The target is thioredoxin from Pezizomycotina.

Target sequence: MASSGVHNLQAHNSKADFDSARAETGTLMVVDFFATWCGPCKAIAPQVVKMSSTYPSARFYKIDVDEVPEVAQELSIRAMPTFVLFKDGQEVATVVGANPTALEAAIKQHV

Starting nanobody, numbered sequentially along the chain: EVQLVESGGGLVQAGGSLRLSCVASGITSFSPTVAWYRQPPGNERDWVATILRTLKFYADSVKGRFTVSRDNAKNTLYLQMNSLEPEDTATYYCWDKKRDIWGQGTLVTVSS

Co-folded model of the target and the binder:
């Protein structure tokens, strides 16, 4: 009964919720930095949802930079979409742009 | 009446630079989120760059070549475009997110 999907950190989300999720150990955390004004962000989103089903041991999150700009600022996010991968609280990879092949390769490497 | 007016477009050779301006009138300041879009001939409008307060975001295709900025005293949004390529040919529009208003556009043509 594994549950998969992309957890949205935006609605009641804060930097504290992001920090708490990042601090969890033992599993890969994949974070999708997006915005509603970003066309490429919308274009890749269905493939990210599919990856969340393919890699259920990884935790998938998305952050709308308009709603939680402080996390994007902390991580120096400047291009969109950007995916940042964390394991045991540490950033282990960054994938810039709507590149599903590169994203999936990074996920495979770190799960 | 609130209006956004782009200017600074023109014909430039590949590798060249242009600086676009977007002047707002009828308001005292832009909303916190403002953006540049472009529409290549015969194509859909594509997102280029956004300023969210002081944060700046770019489409991957223009990162490192384009810089967006804002001068609040002049009520003007800028797009500095360097290392221009023929694929950058488009009509460029500025957009104020909160008011959901667009300028009329300024044409940029990059020749090879």
């Amino acid at each position: 009964m594994a549950s998969s999907g992309v957890h949205n950190l935006q609605a009641h989300n804060s930097k504290a919720d992001f920090d708490s999720a990042r601090a969890e150990t033992g599993t890969l955390m994949v974070v999708d930095f997006f915005a509603t004004w970003c066309g490429p962000c919308k274009a890749i989103a269905p493939q990210v949802v599919k990856m969340s089903s393919t890699y259920p041991s990884a935790r998938f999150y998305k952050i709308d930079v308009d709603e939680v700009p402080e996390v994007a600022q902390e991580l120096s996010i400047r291009a969109m979409p950007t995916f940042v991968l964390f394991k045991d609280g540490q950033e282990v990879a960054t994938v810039v742009g709507a590149n599903p092949t590169a994203l999936e390769a990074a996920i495979k490497q770190h799960v | 009446e609130v209006q956004l007016v782009e200017s600074g477009g023109g014909l430039v050779q590949a590798g060249g630079s242009l600086r676009l301006s977007c002047v707002a009138s009828g308001i005292t300041s832009f909303s916190p989120t403002v953006a540049w879009y472009r529409q290549p001939p015969g194509n859909e409008r594509d997102w280029v760059a956004t300023i969210l307060r002081t944060l700046k975001f770019y489409a991957d295709s223009v990162k490192g070549r384009f810089t967006v900025s804002r001068d609040n005293a002049k009520n003007t949004l800028y797009l500095q475009m360097n290392s221009l390529e023929p694929e950058d040919t488009a009509t460029y529009y500025c957009w104020d997110k909160k008011r959901d208003i667009w300028g009329q556009g300024t044409l940029v043509t990059v020749s090879s």

All structures and effects described here are computed, not measured, and each effect comes from comparing predicted interfaces.

What does L55S, in the binder's CDR2, do to the starting design?

Result: The variant is expected to be a weaker binder. The original leucine rests against P69 and Q73, in a helix of the target. With serine, the complex has no reliably predicted arrangement, so new contacts cannot be read. A small, polar side chain probably cannot replace the nonpolar cover that leucine gives the proline ring. The starting design remains the baseline.

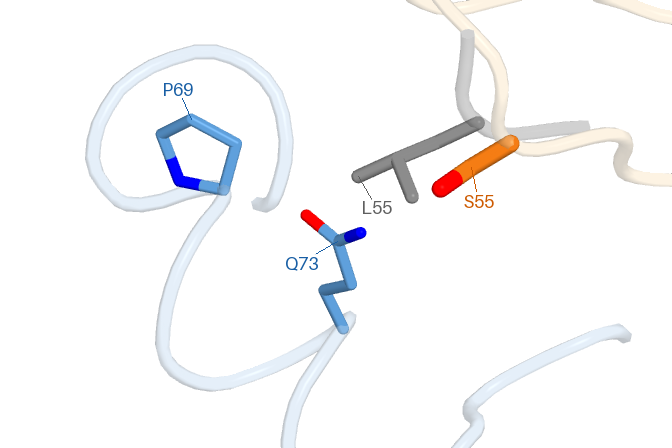
L55S is shown near target P69 and Q73, with the old side chain in gray, the new one in orange and the target's residues in blue. These views use one predicted model apiece and draw its polar contacts as dashes; the text follows the consensus of the predictions, so the two can differ.

How does L55Y, an aromatic residue at the same position, compare?

Result: Predicted affinity is about the same. Tyrosine lies against target P69 and Q73, just as leucine does. Its ring appears to provide comparable cover, and the extra bulk reaches no new partner. The baseline keeps L55.

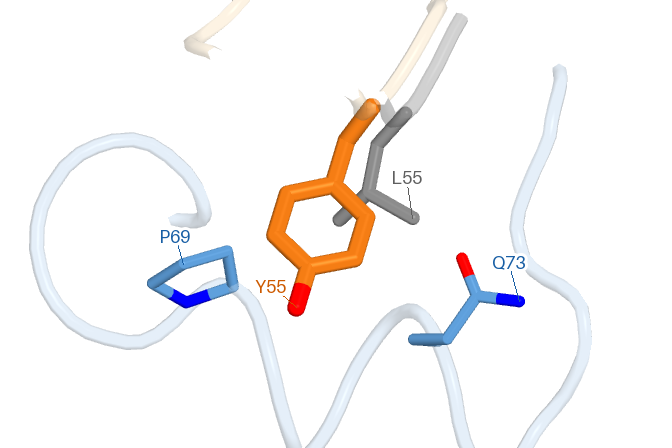
L55Y is shown with target P69 and Q73.

What happens with T50Q, also in CDR2?

Result: This mutation is predicted to destabilize the complex greatly. The binder's T50 sits against W37, a tryptophan in a target loop, while the glutamine variant cannot be placed on the target with confidence. Threonine is short and branched, and a longer polar side chain may not fit beside the indole ring. T50 stays.

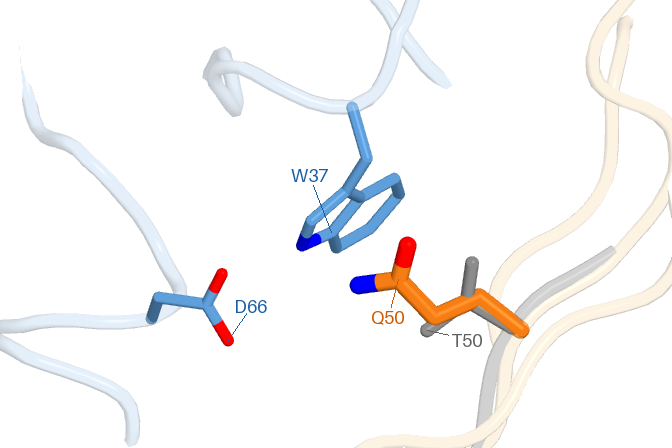
T50Q is shown near target W37 and D66, with the variant laid onto the earlier design's pose.

What is the effect of K97S in the binder's CDR3?

Result: Predicted affinity is far lower. K97 forms a salt bridge with target D66, and serine has neither the charge nor the reach to do so. Losing that pairing is a likely cause, although the variant's modelled position is too uncertain to show what takes its place. The baseline retains lysine.

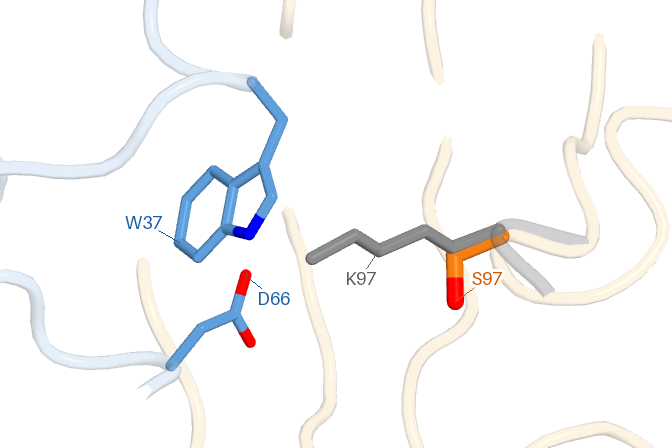
K97S, overlaid on the earlier design's pose, appears with target W37 and D66.

Back in CDR2, how does T50R fare?

Result: The variant is expected to be a much weaker binder. Threonine's contact with target W37 gives way to a complex with no dependable geometry. Arginine can stack on tryptophan or pair with an aspartate such as target D66, but only if it has room. Taken with glutamine, it suggests that this position has little space for a long, polar side chain. The starting design is still the baseline.

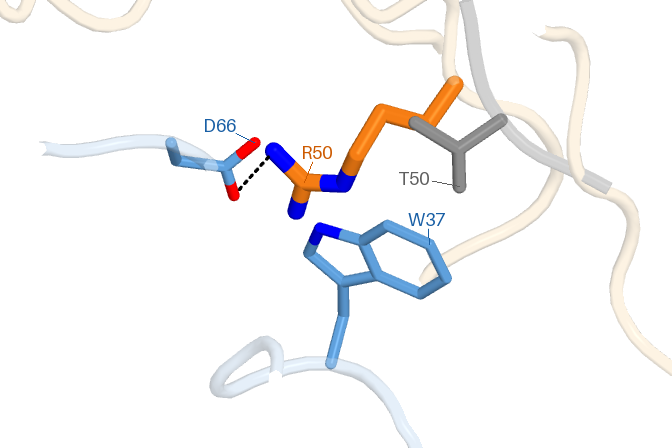
T50R is shown with target W37 and D66.

What does F57L in CDR2 do?

Result: It is predicted to stabilize the complex greatly. Phenylalanine touches a mostly nonpolar target patch made of W37, V65, A72, I77 and M80. Leucine keeps W37, I77 and M80, lets go of V65 and A72, and adds R78. Elsewhere, the binder's K97 now leans against target W37. A smaller, more flexible hydrophobic side chain may fit the patch better than a rigid ring and let its neighbours settle closer. F57L joins the baseline.

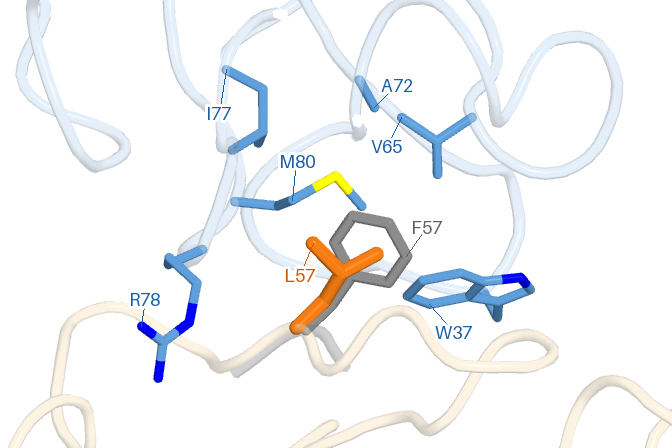
F57L is shown among target W37, V65, A72, I77, R78 and M80.

How does the CDR2 pair K56Q/Y58V compare with this baseline?

Result: Predicted affinity is essentially unchanged. Binder residue 56 only grazes target I77 and R78, whether it is lysine or glutamine. Residue 58 makes backbone-to-backbone hydrogen bonds with target R78 and M80, and valine preserves them while adding contact with A79. The binder's L55 also reaches target A72, and its D60 reaches V96. These extra contacts bring no clear predicted benefit, and the pair is not carried forward here.

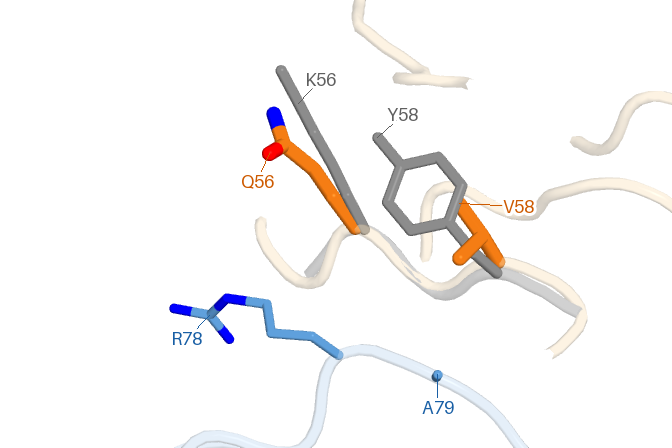
K56Q/Y58V is shown with target R78 and A79.

What follows from K97N in CDR3?

Result: The variant is expected to bind far more weakly. In the baseline, K97 lies against target W37 and D66 and forms the salt bridge with D66. Asparagine merely brushes both, and the bridge is gone. As with serine, the likely trouble is a short, neutral side chain where length and positive charge are both useful. K97 is retained.

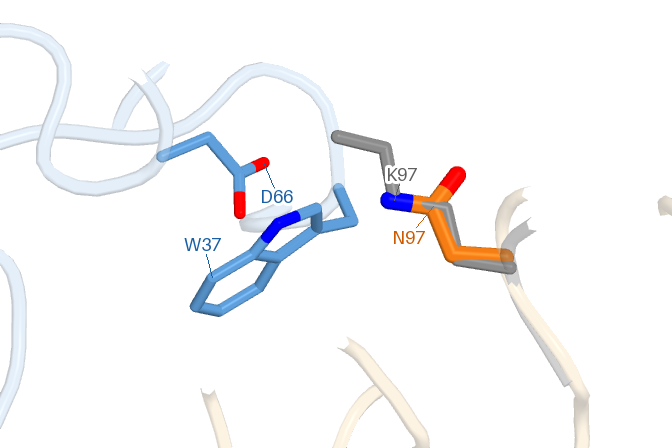
K97N is shown with target W37 and D66.

What does Y58V do on its own?

Result: The predicted stability of the complex hardly moves. Valine again keeps the backbone hydrogen bonds to target R78 and M80 and adds contact with A79. Because these bonds use main-chain atoms, they can survive the exchange of a large ring for a small branched group. The baseline still carries only F57L.

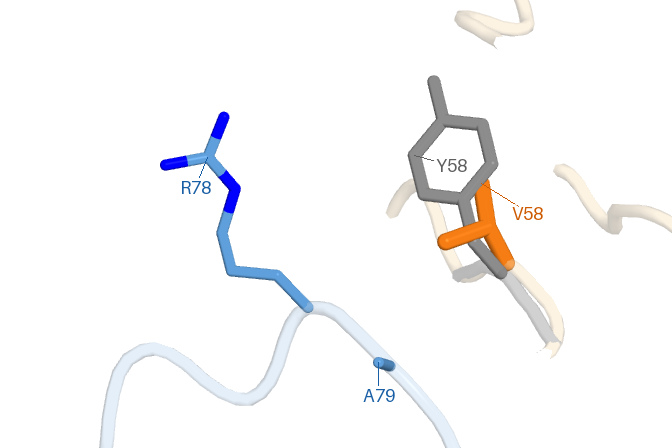
Y58V is shown with target R78 and A79.

How does L52I, a swap between isomers in CDR2, turn out?

Result: The variant is expected to be a stronger binder. In the baseline, L52 contacts target V65, D66 and P69. Isoleucine keeps V65 and D66 but trades P69 for W37. It branches closer to the backbone than leucine, which seems to shift its nonpolar bulk toward the tryptophan that several other binder residues already surround. The baseline becomes L52I/F57L.

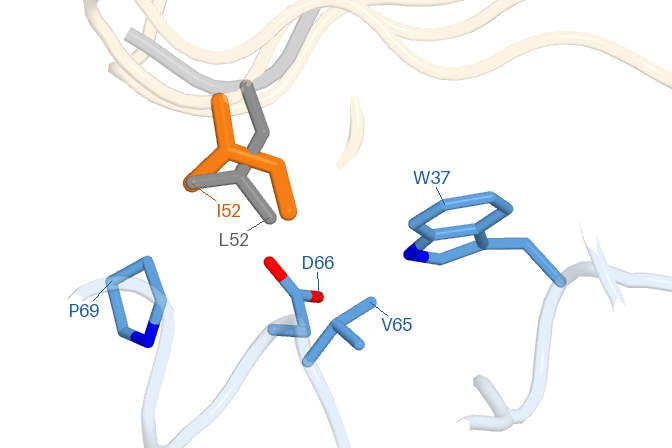
L52I is shown with target W37, V65, D66 and P69.

What happens with T33D in the binder's CDR1?

Result: Predicted affinity drops sharply. T33 touches target D66 and forms a hydrogen bond with it. The aspartate variant yields no trustworthy placement, but the chemistry suggests a reason: it replaces a hydroxyl that can donate a hydrogen bond with a negative charge, next to a target residue that is itself negative. The baseline keeps T33.

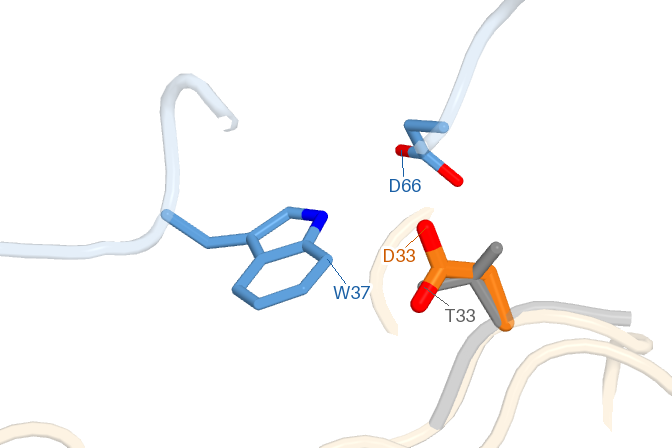
T33D is drawn near target W37 and D66, with the variant laid onto the earlier design's pose.

How does L57Y in CDR2 compare?

Result: It is predicted to destabilize the complex severely. The baseline's leucine nestles among target W37, V65, I77, R78 and M80, whereas the tyrosine variant settles into no reliable binding mode. Tyrosine brings back an aromatic ring and adds a hydroxyl, which may crowd this largely nonpolar patch or be buried without a partner. L57 stays.

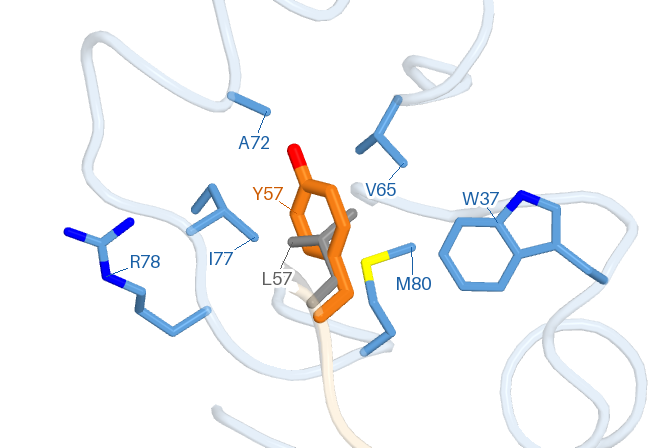
L57Y is shown among target W37, V65, A72, I77, R78 and M80.

What is the effect of I52N/L55I, both in CDR2?

Result: This variant is expected to be a much weaker binder. Asparagine at 52 gains a hydrogen bond to target D66 but loses isoleucine's snug contacts with W37, V65 and D66. Isoleucine at 55 touches target P69 and Q73, as leucine does. The lost nonpolar contact at 52 is a plausible cause, since a new hydrogen bond must also pay for displacing water, but this variant cannot separate the two mutations. Neither is kept.

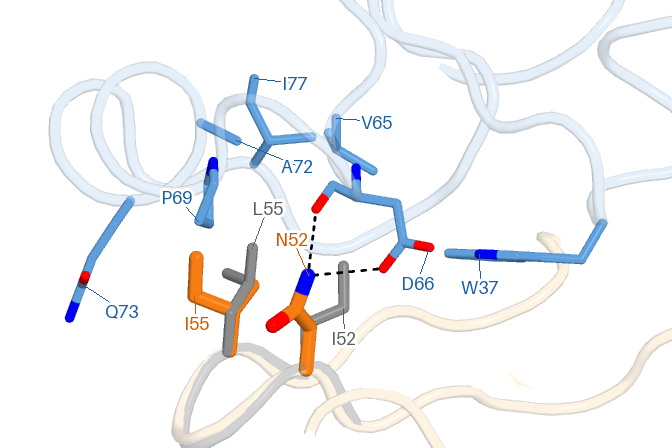
I52N/L55I is shown with target W37, V65, D66, P69, A72, Q73 and I77.

What does L57R do to the baseline?

Result: Predicted affinity is far lower. Leucine's contacts with target W37, V65, I77, R78 and M80 have no readable counterpart, because the variant's position on the target is uncertain. Arginine would put a long, charged group into a mostly hydrophobic patch, near the target's own positive R78. Together with tyrosine, it suggests that this site tolerates polar bulk poorly. The baseline is unchanged.

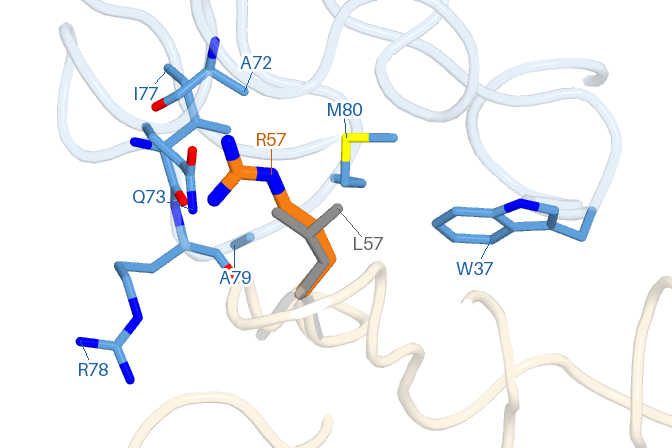
L57R, overlaid on the earlier design's pose, appears with target W37, A72, Q73, I77, R78, A79 and M80.

How does L55H in CDR2 fare?

Result: The mutation is predicted to destabilize the complex. Leucine covers target P69 and Q73. Histidine keeps Q73 and forms a hydrogen bond to the backbone of target I77, but it loses P69. The polar gain apparently does not repay the loss of cover on the proline, which tyrosine preserves in its earlier, neutral variant. L55 remains.

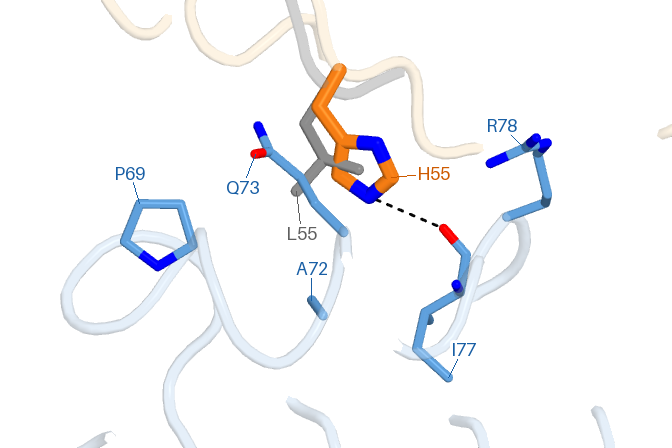
L55H is shown with target P69, A72, Q73, I77 and R78.

What comes of R53N/L57F, another CDR2 pair?

Result: The variant is expected to be a weaker binder. Neither arginine nor asparagine at 53 has a lasting contact with the target. Phenylalanine at 57 touches all of leucine's partners plus target A72, yet the binder's K97 loses its contact with target W37. That mirrors the earlier F57L result and points to position 57, although R53N is not tested alone and may contribute. The baseline stays L52I/F57L.

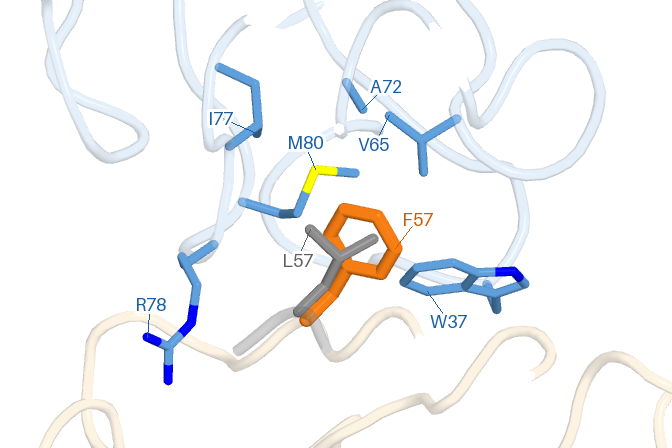
L57F is shown among target W37, V65, A72, I77, R78 and M80.

What does L55I do by itself?

Result: Predicted affinity is lower. Isoleucine and leucine both meet target P69 and Q73, so the contacts do not explain the difference, though branching next to the backbone may suit this spot less well. The predicted loss is smaller than with I52N/L55I, which suggests that each mutation in that pair carries a cost. The baseline keeps leucine.

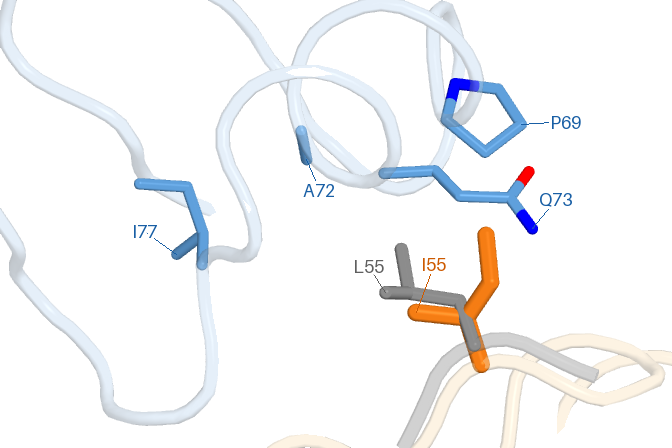
L55I is shown with target P69, A72, Q73 and I77.

How does K56Q/Y58V compare now that the baseline is L52I/F57L?

Result: The pair is predicted to stabilize the complex. Residue 56 still only skims target I77 and R78. V58 keeps the backbone hydrogen bonds to target R78 and M80 and adds contact with A79. The binder's framework residue D60 gains a backbone-to-backbone hydrogen bond with target M80 and a contact with V96.

That hydrogen bond is not among the gains when the same pair is tried without L52I, so the effect may depend on how the rest of CDR2 is seated. Neither mutation is tested alone on this baseline, and the credit belongs to the pair. Both are carried forward.

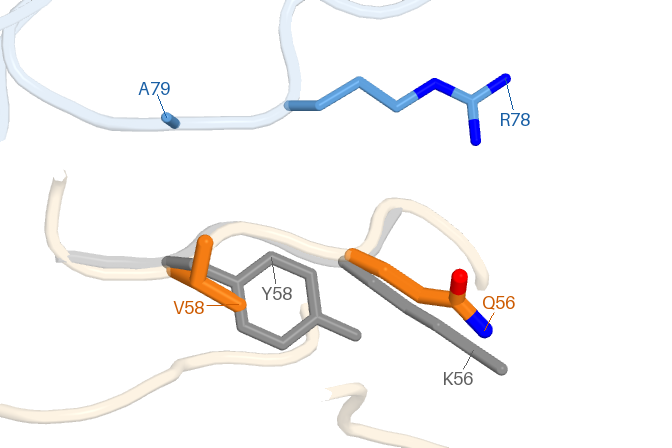
K56Q/Y58V is shown with target R78 and A79.

What happens at those same positions with Q56D/V58I?

Result: The variant is expected to be a far weaker binder. Aspartate at 56, like glutamine, makes only glancing contact with target I77 and R78, so the opposite charges produce no salt bridge. Isoleucine at 58 retains the backbone hydrogen bonds to target R78 and M80 but loses A79. These modest changes do not account for so large an effect, especially as tyrosine also lacks the A79 contact, and neither mutation can be singled out. Q56 and V58 stay.

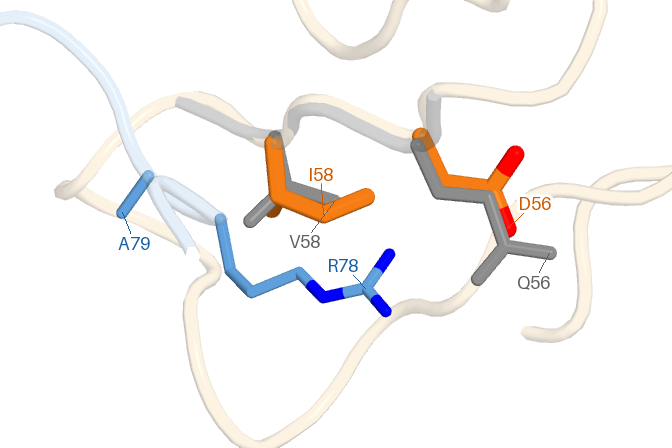
Q56D/V58I is shown with target R78 and A79.

The best design overall carries L52I/K56Q/F57L/Y58V, all in CDR2. Its interface is modelled with confidence, and its predicted affinity is far higher than that of the starting nanobody.

Final sequence: EVQLVESGGGLVQAGGSLRLSCVASGITSFSPTVAWYRQPPGNERDWVATIIRTLQLVADSVKGRFTVSRDNAKNTLYLQMNSLEPEDTATYYCWDKKRDIWGQGTLVTVSS

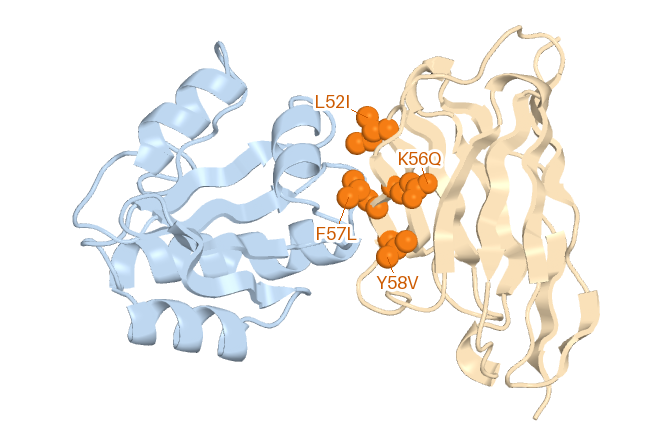
The whole final complex is shown with the target in pale blue, the binder in pale orange and the side chains that differ from the start as orange spheres.

The predictions favor a binder that closely surrounds target W37. The binder's T33, W47, T50, I52, L57, W95 and K97 all touch it, and the binder's Y37 forms a hydrogen bond to its backbone. Here they prefer compact threonine at 50, isoleucine at 52 and leucine at 57, where the side chain also meets target V65, I77, R78 and M80. Long polar residues at 50 and tyrosine or arginine at 57 are best avoided, and even phenylalanine at 57 is less favored.

At target D66, the predictions favor a hydrogen bond donor at binder position 33 and a long, positive side chain at 97. Avoid a negative charge at 33 or a short, neutral residue at 97. Against target P69 and Q73, position 55 is best served by leucine, with tyrosine comparable when tested on the starting design. Serine, histidine and isoleucine all lower predicted affinity.

Along target R78 to M80, the modelled interface rests on backbone hydrogen bonds from binder residues 58 and 60. Glutamine at 56 with valine at 58 is favored once I52 is present, while aspartate with isoleucine is not. Throughout, the predictions favor well-fitted nonpolar side chains and intact charge pairing at target D66 over extra bulk or a new hydrogen bond gained at the cost of nonpolar contact.